# A nanobody against thiamine-phosphate pyrophosphorylase

## The starting design and how it sits

The target is thiamine-phosphate pyrophosphorylase from Alphaproteobacteria, possibly a single domain of the enzyme.

Target sequence: MKLDPFYLIVDNADWVERLVPLGIKLIQLRMKNKNIEIINHHIKRAKNICDKFGAQLVINDYWKIAIDEKCDFIHLGQEDLCNADIPAIRKNGIKFGLSTHDEHELDISMSVSPEYIALGPIYPTILKK

Starting nanobody (VHH) sequence: EVQLVESGGGLVQPGGSLRLSCAASDYLSNILVIGWYRQAPGKGREFVAAIYSSGRTNYADSVKGRFTISRDNSKNTVYLQMNSLRAEDTAVYYCAALDKTRGTILYWGQGTQVTVSS

A model of the two together, with the target as the first chain:
């Protein structure tokens, strides 16, 4: 799989709905709100618009919701990786990328065969409302 | 972009040996880590071994003591020496590299087939 080199990270579906019709092809929804109903609502909205325009949506952290909503790409940090059911994620056809900050985390990441590995703070853009 | 070409696969009897090569299009000094993975029919991709730019190595438990990963900087090539091969080692073997300066994407080779059969 080939990732678009322009990879945006946004913290709500409003940004996804605004930017995807303008031609953004790869976008991560990264929400730190623990209210599961709000997160699920935003993921549904983001998936709908990304599907409509053929953009790749990446869901940060919430792999259970990604399975339930039939998303196909997630991003995990090392803590989330530790708690994630990787076999279930793969069984549902979900690809994933990982964050790493040192060689120990890189060893772990290499061992699970992710789609990509991000080194330190190398995300190109984070937008907030 | 780093291009990777695997070679050295083939048919070998149980207990035999093979050496796989992964030739990189960039200097190995620009690559943070090169790893070997394998995929048997109907199975997911499995980590085998990795070698870092520092020379440090890491191995999957299933291959420790039988496989050795090494590098030759003058040839921009990483090797996987596979000894005491077993039927369960049968798979397509892939190398993958993570670039030091653009460590966002793993670059993958095309794969080389290893078949262990009597």
């Amino acid at each position: 799989m080939k990732l678009d080199p322009f990879y945006l990270i946004v913290d709500n579906a409003d940004w996804v709905e605004r930017l995807v019709p303008l031609g953004i092809k790869l976008i991560q929804l990264r929400m730190k709100n623990k209210n599961i109903e709000i997160i699920n609502h935003h993921i549904k909205r983001a998936k709908n618009i990304c599907d409509k325009f053929g953009a790749q949506l990446v869901i940060n952290d919430y792999w259970k919701i990604a399975i339930d909503e039939k998303c196909d790409f997630i991003h995990l940090g090392q803590e989330d990786l530790c708690n994630a059911d990787i076999p279930a994620i793969r069984k549902n056809g979900i690809k994933f990328g990982l964050s790493t900050h040192d060689e120990h985390e890189l060893d772990i990441s290499m061992s699970v065969s992710p789609e990509y590995i991000a080194l330190g703070p190398i995300y190109p853009t984070i937008l907030k409302k | 972009e780093v291009q990777l070409v695997e070679s050295g696969g083939g048919l070998v009897q149980p207990g035999g040996s093979l050496r796989l090569s992964c030739a990189a299009s960039d200097y190995l000094s620009n690559i943070l880590v090169i790893g070997w993975y394998r995929q048997a029919p109907g199975k997911g991709r499995e980590f085998v071994a990795a070698i870092y730019s520092s020379g440090r190595t890491n191995y999957a438990d299933s291959v420790k003591g039988r496989f050795t990963i090494s590098r030759d900087n003058s040839k921009n090539t990483v090797y996987l020496q596979m000894n005491s091969l077993r039927a369960e080692d049968t798979a397509v073997y892939y190398c993958a590299a993570l670039d030091k300066t653009r460590g966002t994407i793993l670059y993958w080779g095309q794969g080389t087939q290893v078949t262990v059969s009597s």

Residues are numbered sequentially along each chain, without an antibody numbering scheme. All structures here are computed, and effects on binding are judged from a model's interface score rather than by experiment.

The nanobody sits against a target helix and a nearby strand. In CDR2, Tyr52 lies on the helix and hydrogen-bonds to target Asp107, while Arg56 forms salt bridges with target Glu103 and Asp107. Binder Val33, Tyr37 and Phe47 gather around target Met110, and Leu32 in CDR1 touches target Leu106 and Leu119. CDR3 reaches the strand, where binder Thr104 makes a backbone hydrogen bond with target Ile117.

Each candidate is made from the reference, the best design so far, and compared with it.

## CDR2 and the acidic helix

The first candidate combines Y52V, G103S and I105R, and ranks far lower than the starting design. The model cannot place it with confidence. Binder Tyr52 covers target Glu103, Leu106 and Asp107, and valine has neither its reach nor its hydroxyl. That loss is a plausible cause, though the two changes at lightly engaged CDR3 positions may contribute.

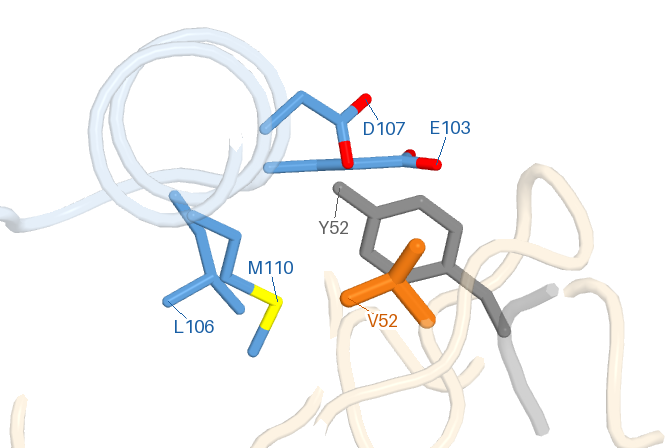
Y52V beside target Glu103, Leu106, Asp107 and Met110, with the old side chain gray, the new one orange and the target's residues blue. Each close-up shows one of several predicted models, with close polar atoms joined by dashes; only those that persist from model to model count as bonds in the text.

With R56Y alone, predicted binding is weaker, and again no reliable pose emerges. A neutral tyrosine cannot replace the arginine's salt bridges to target Glu103 and Asp107, which suggests that this acidic patch favors a positive partner. The starting design remains the reference.

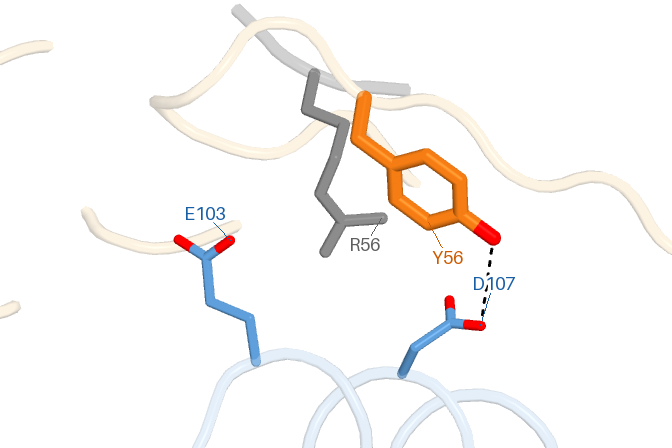
R56Y with target Glu103 and Asp107.

## CDR3, CDR1 and the hydrophobic surface

R102P ranks higher and becomes the reference. The arginine has no consistent target contact, and the proline only grazes target Leu119, but neighboring binder Gly103 gains a backbone hydrogen bond with that leucine. Proline restricts backbone motion, so it may help by holding the loop in a shape that suits the strand.

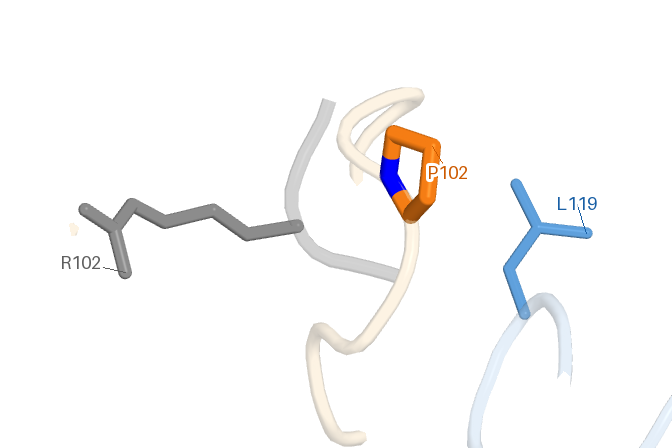
R102P near target Leu119, with the old binder laid onto the new pose.

V33I leaves the ranking about the same and is not kept. Isoleucine retains the valine's contact with target Met110 and also reaches target Leu106, while binder Leu32 loses its own contact with that leucine. The extra carbon appears to trade one hydrophobic contact for another.

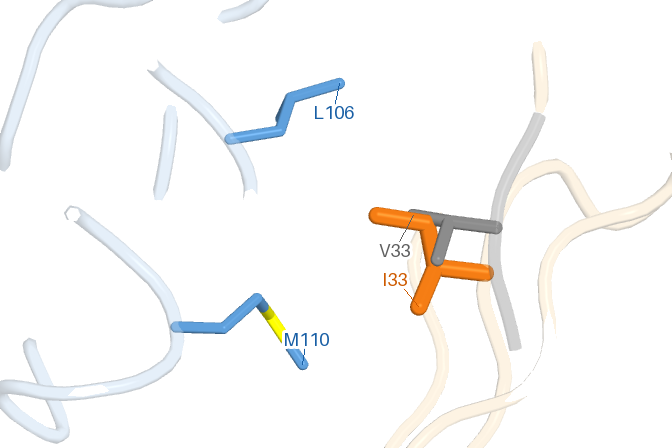
V33I with target Leu106 and Met110.

The pair G103I and T104S is superior by the score, and both changes carry forward. The pose shifts, and binder Ile103 rests against target Tyr7 and Tyr116, an aromatic surface that glycine has no side chain to cover. The backbone bond to target Leu119 passes from binder position 103 to Pro102. Binder Thr104 only brushes the strand in the previous reference, whereas Ser104 makes the backbone bond to target Ile117. Better packing and strand pairing could both contribute, and neither change is tested alone.

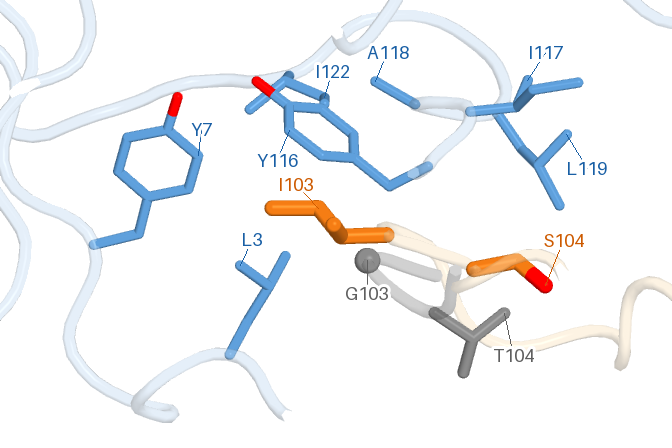
G103I and T104S among target Leu3, Tyr7, Tyr116, Ile117, Leu119 and neighbors, with the old binder laid onto the new pose.

For P102F, predicted binding is weaker, so the proline stays. Phenylalanine keeps the backbone bond to target Leu119 and adds packing against target Ile122, so the contacts do not explain the drop. It is consistent with proline helping through loop shape.

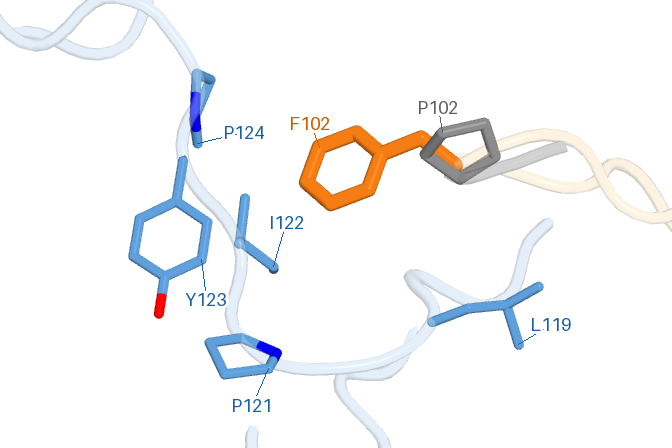
P102F beside target Leu119, Pro121, Ile122, Tyr123 and Pro124.

D99L ranks higher and gives the next reference. The aspartate is at the fringe of target Leu119, and the leucine makes no lasting target contact. Elsewhere, binder Ile103 gains target Ala118, while binder Leu98 and Ile105 lose target Met110 and Lys2, respectively. The benefit seems indirect, perhaps from a reshaped loop or the removal of a charge near a hydrophobic surface.

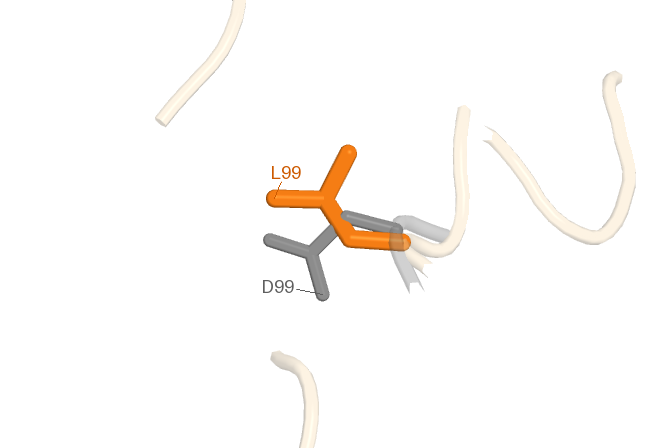
D99L, with no target residue close enough to be drawn.

Together, I103N and S104L are far inferior by the score and are dropped. The resulting pose is too uncertain to read. Polar asparagine is probably a poor substitute for an isoleucine lying on target Tyr7, Tyr116, Ala118 and Ile122. Leucine also adds bulk where binder Ser104 pairs with target Ile117, and either change could be responsible.

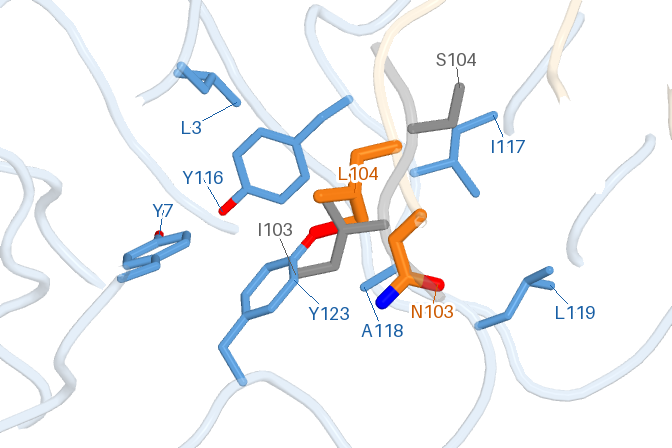
I103N and S104L near target Tyr7, Tyr116, Ile117, Ala118 and Leu119.

L32V, a single change in CDR1, ranks much lower and is discarded. Leucine packs against target Leu106 and Leu119, but the shorter valine scarcely reaches either. Binder Leu106 also loses its packing on target Pro114 and its backbone bond with target Glu115. New CDR2 contacts with target Glu103 do not compensate, suggesting that the length of Leu32 helps seat the wider interface.

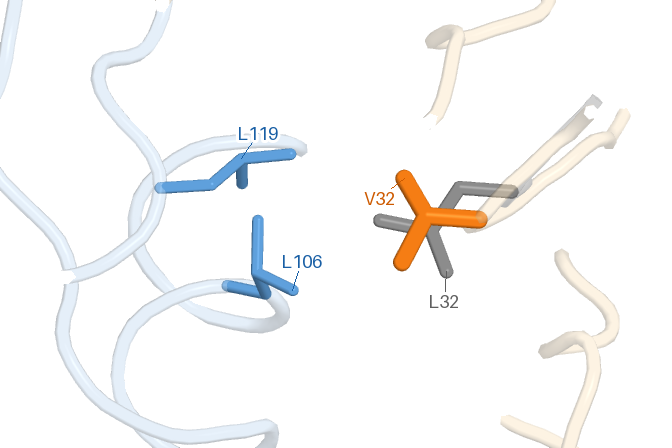
L32V with target Leu106 and Leu119.

With V33I, T101Q and I105P together, predicted binding is stronger, and all three enter the reference. Binder Ile33 again takes over target Leu106 from Leu32. Binder Gln101, like the threonine, only skims target Leu119, and Pro105 keeps the isoleucine's contact with target Leu3. Binder Tyr52 gains packing and a hydrogen bond to the backbone of target Glu103. Since V33I alone made little difference earlier, the CDR3 changes may matter more, perhaps through loop stiffening, but their effects are not separated.

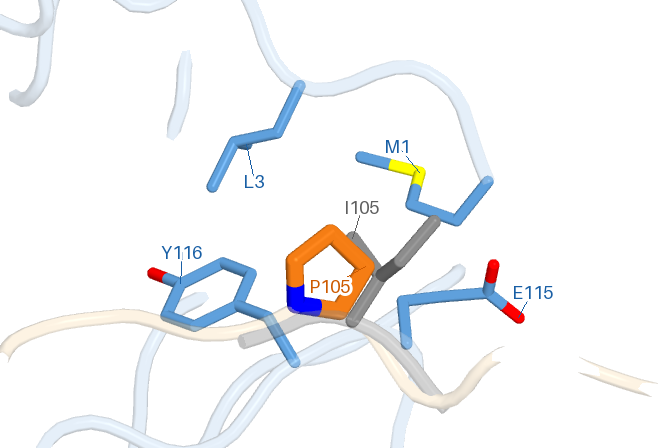
I105P near target Met1, Leu3, Glu115 and Tyr116.

## Across the helix and the strand edge

The candidate carrying Y52S and S104N ranks far lower and yields no dependable pose. Serine keeps a hydroxyl at binder position 52, but without the ring it is unlikely to span target Glu103, Leu106 and Asp107. Asparagine may also disturb the pairing of binder position 104 with target Ile117. Neither change is kept.

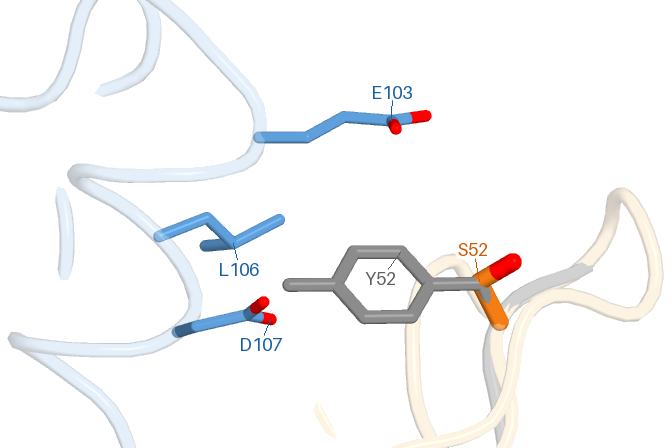
Y52S with target Glu103, Leu106 and Asp107.

L106Y makes predicted binding much weaker, so the binder keeps its leucine. The tyrosine preserves packing on target Met110, Ser113 and Pro114 and the backbone bond with target Glu115, and even adds a hydrogen bond to the backbone of target Ser109. However, binder Phe47 loses target Ser111, and binder Trp108 loses target Ser113. The larger ring may displace these framework contacts, although that does not clearly account for so large a drop.

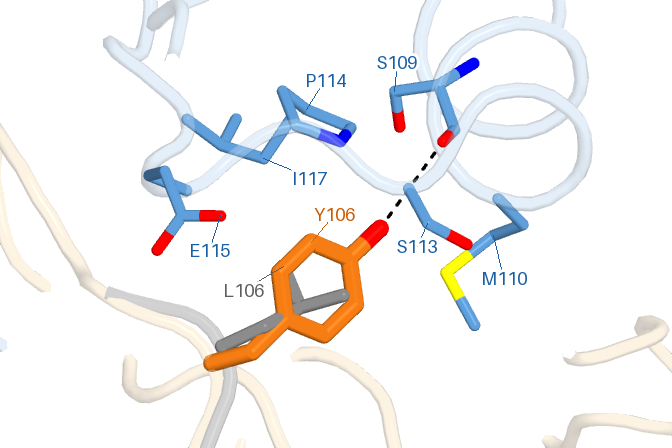
Binder L106Y among target Ser109, Met110, Ser113, Pro114, Glu115 and Ile117.

N58D with I103V is inferior by the score, and the reference stands. Binder Asn58 rests against target Asp107, so aspartate brings like charges together. Binder Val103 keeps target Tyr116 and Ala118 but exchanges Tyr7 for Tyr123, and binder Leu106 loses target Pro114. Repulsion and altered packing are both reasonable explanations.

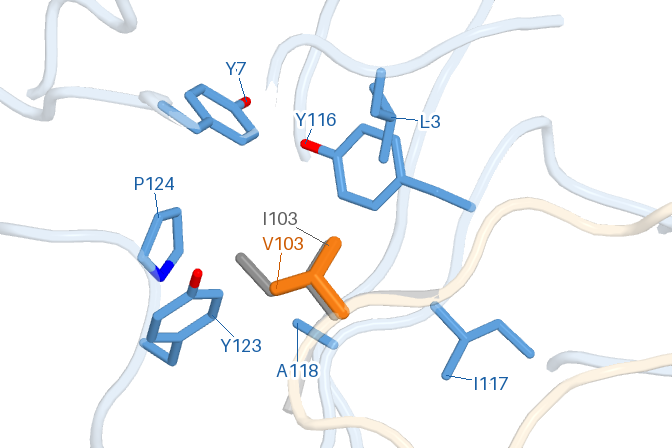
I103V near target Tyr7, Tyr116, Ala118 and Tyr123.

Combining Y52K and S104V ranks far lower, with no trustworthy placement, and both are set aside. Lysine at binder position 52 could complement the acidic helix, but lacks the tyrosine's flat packing surface. Valine introduces a branched, nonpolar side chain where serine pairs with target Ile117. Every replacement of Tyr52 comes with another change, so its importance remains an inference.

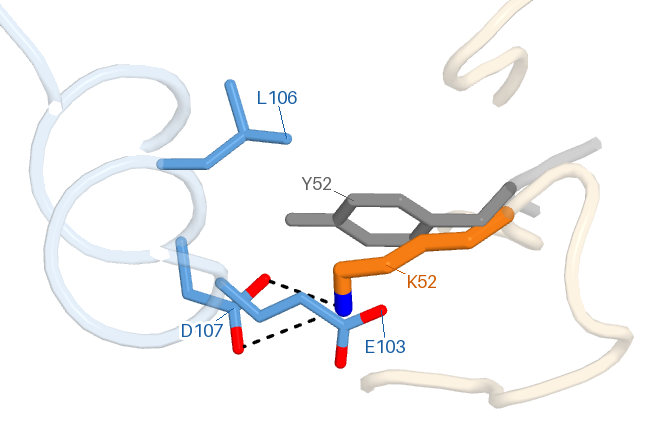
Y52K with target Glu103, Leu106 and Asp107.

S104G with P105F gives much weaker predicted binding and is not adopted. Binder Gly104 retains the backbone bond with target Ile117, and Phe105 adds target Tyr116 to the proline's contact with target Leu3. The contacts offer no explanation. Introducing glycine while removing proline may leave the loop too flexible.

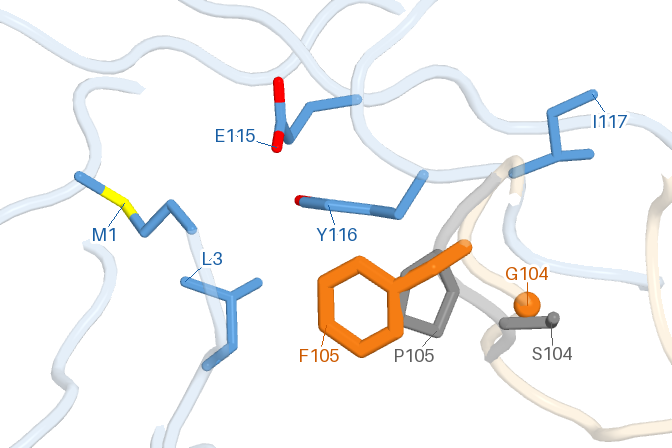
S104G and P105F near target Met1, Leu3, Glu115, Tyr116 and Ile117.

## What the target favors

The best design carries V33I, D99L, T101Q, R102P, G103I, T104S and I105P. It ranks far higher than the start, and its predicted interface is confident.

Final nanobody sequence: EVQLVESGGGLVQPGGSLRLSCAASDYLSNILIIGWYRQAPGKGREFVAAIYSSGRTNYADSVKGRFTISRDNSKNTVYLQMNSLRAEDTAVYYCAALLKQPISPLYWGQGTQVTVSS

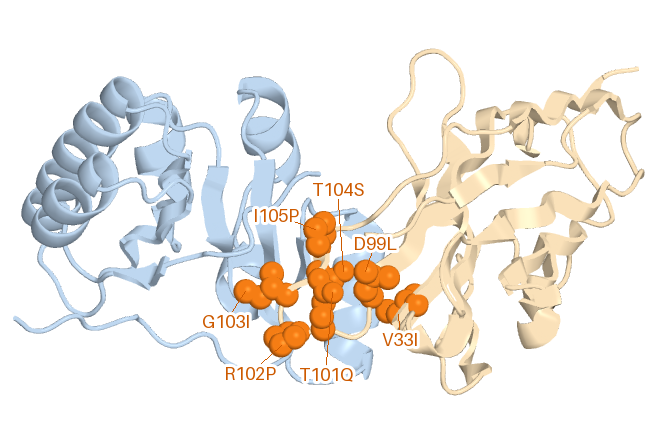
The whole final complex, with the target pale blue, the binder pale orange and the side chains that differ from the start as orange spheres.

At the acidic end of the helix, the predictions favor a positive Arg56 facing target Glu103 and Asp107, an aromatic, hydrogen-bonding Tyr52 beside it, and a neutral Asn58. The hydrophobic surface of target Leu106, Met110 and Leu119 suits leucine at binder position 32 and valine or isoleucine at 33. Binder Leu98 covers target Ile117, while framework Tyr37, Phe47 and Trp108 meet target Met110, Ser111 and Ser113.

Along the strand, the predictions favor a CDR3 whose backbone pairs through Pro102, Ser104 and Leu106 with target Leu119, Ile117 and Glu115. The preferred loop has hydrophobic Ile103 against the target's tyrosines, a small serine at 104, prolines at 102 and 105, and leucine rather than aspartate at 99.

Single changes argue against losing the binder's charge at 56, shortening Leu32, or placing an aromatic ring at 102 or 106. Combined changes suggest, less firmly, avoiding replacement of Tyr52, an acid at 58, a polar residue at 103, and bulk or glycine at 104. Added contacts alone do not ensure stronger predicted binding at this site, where fit and loop shape appear to matter as well.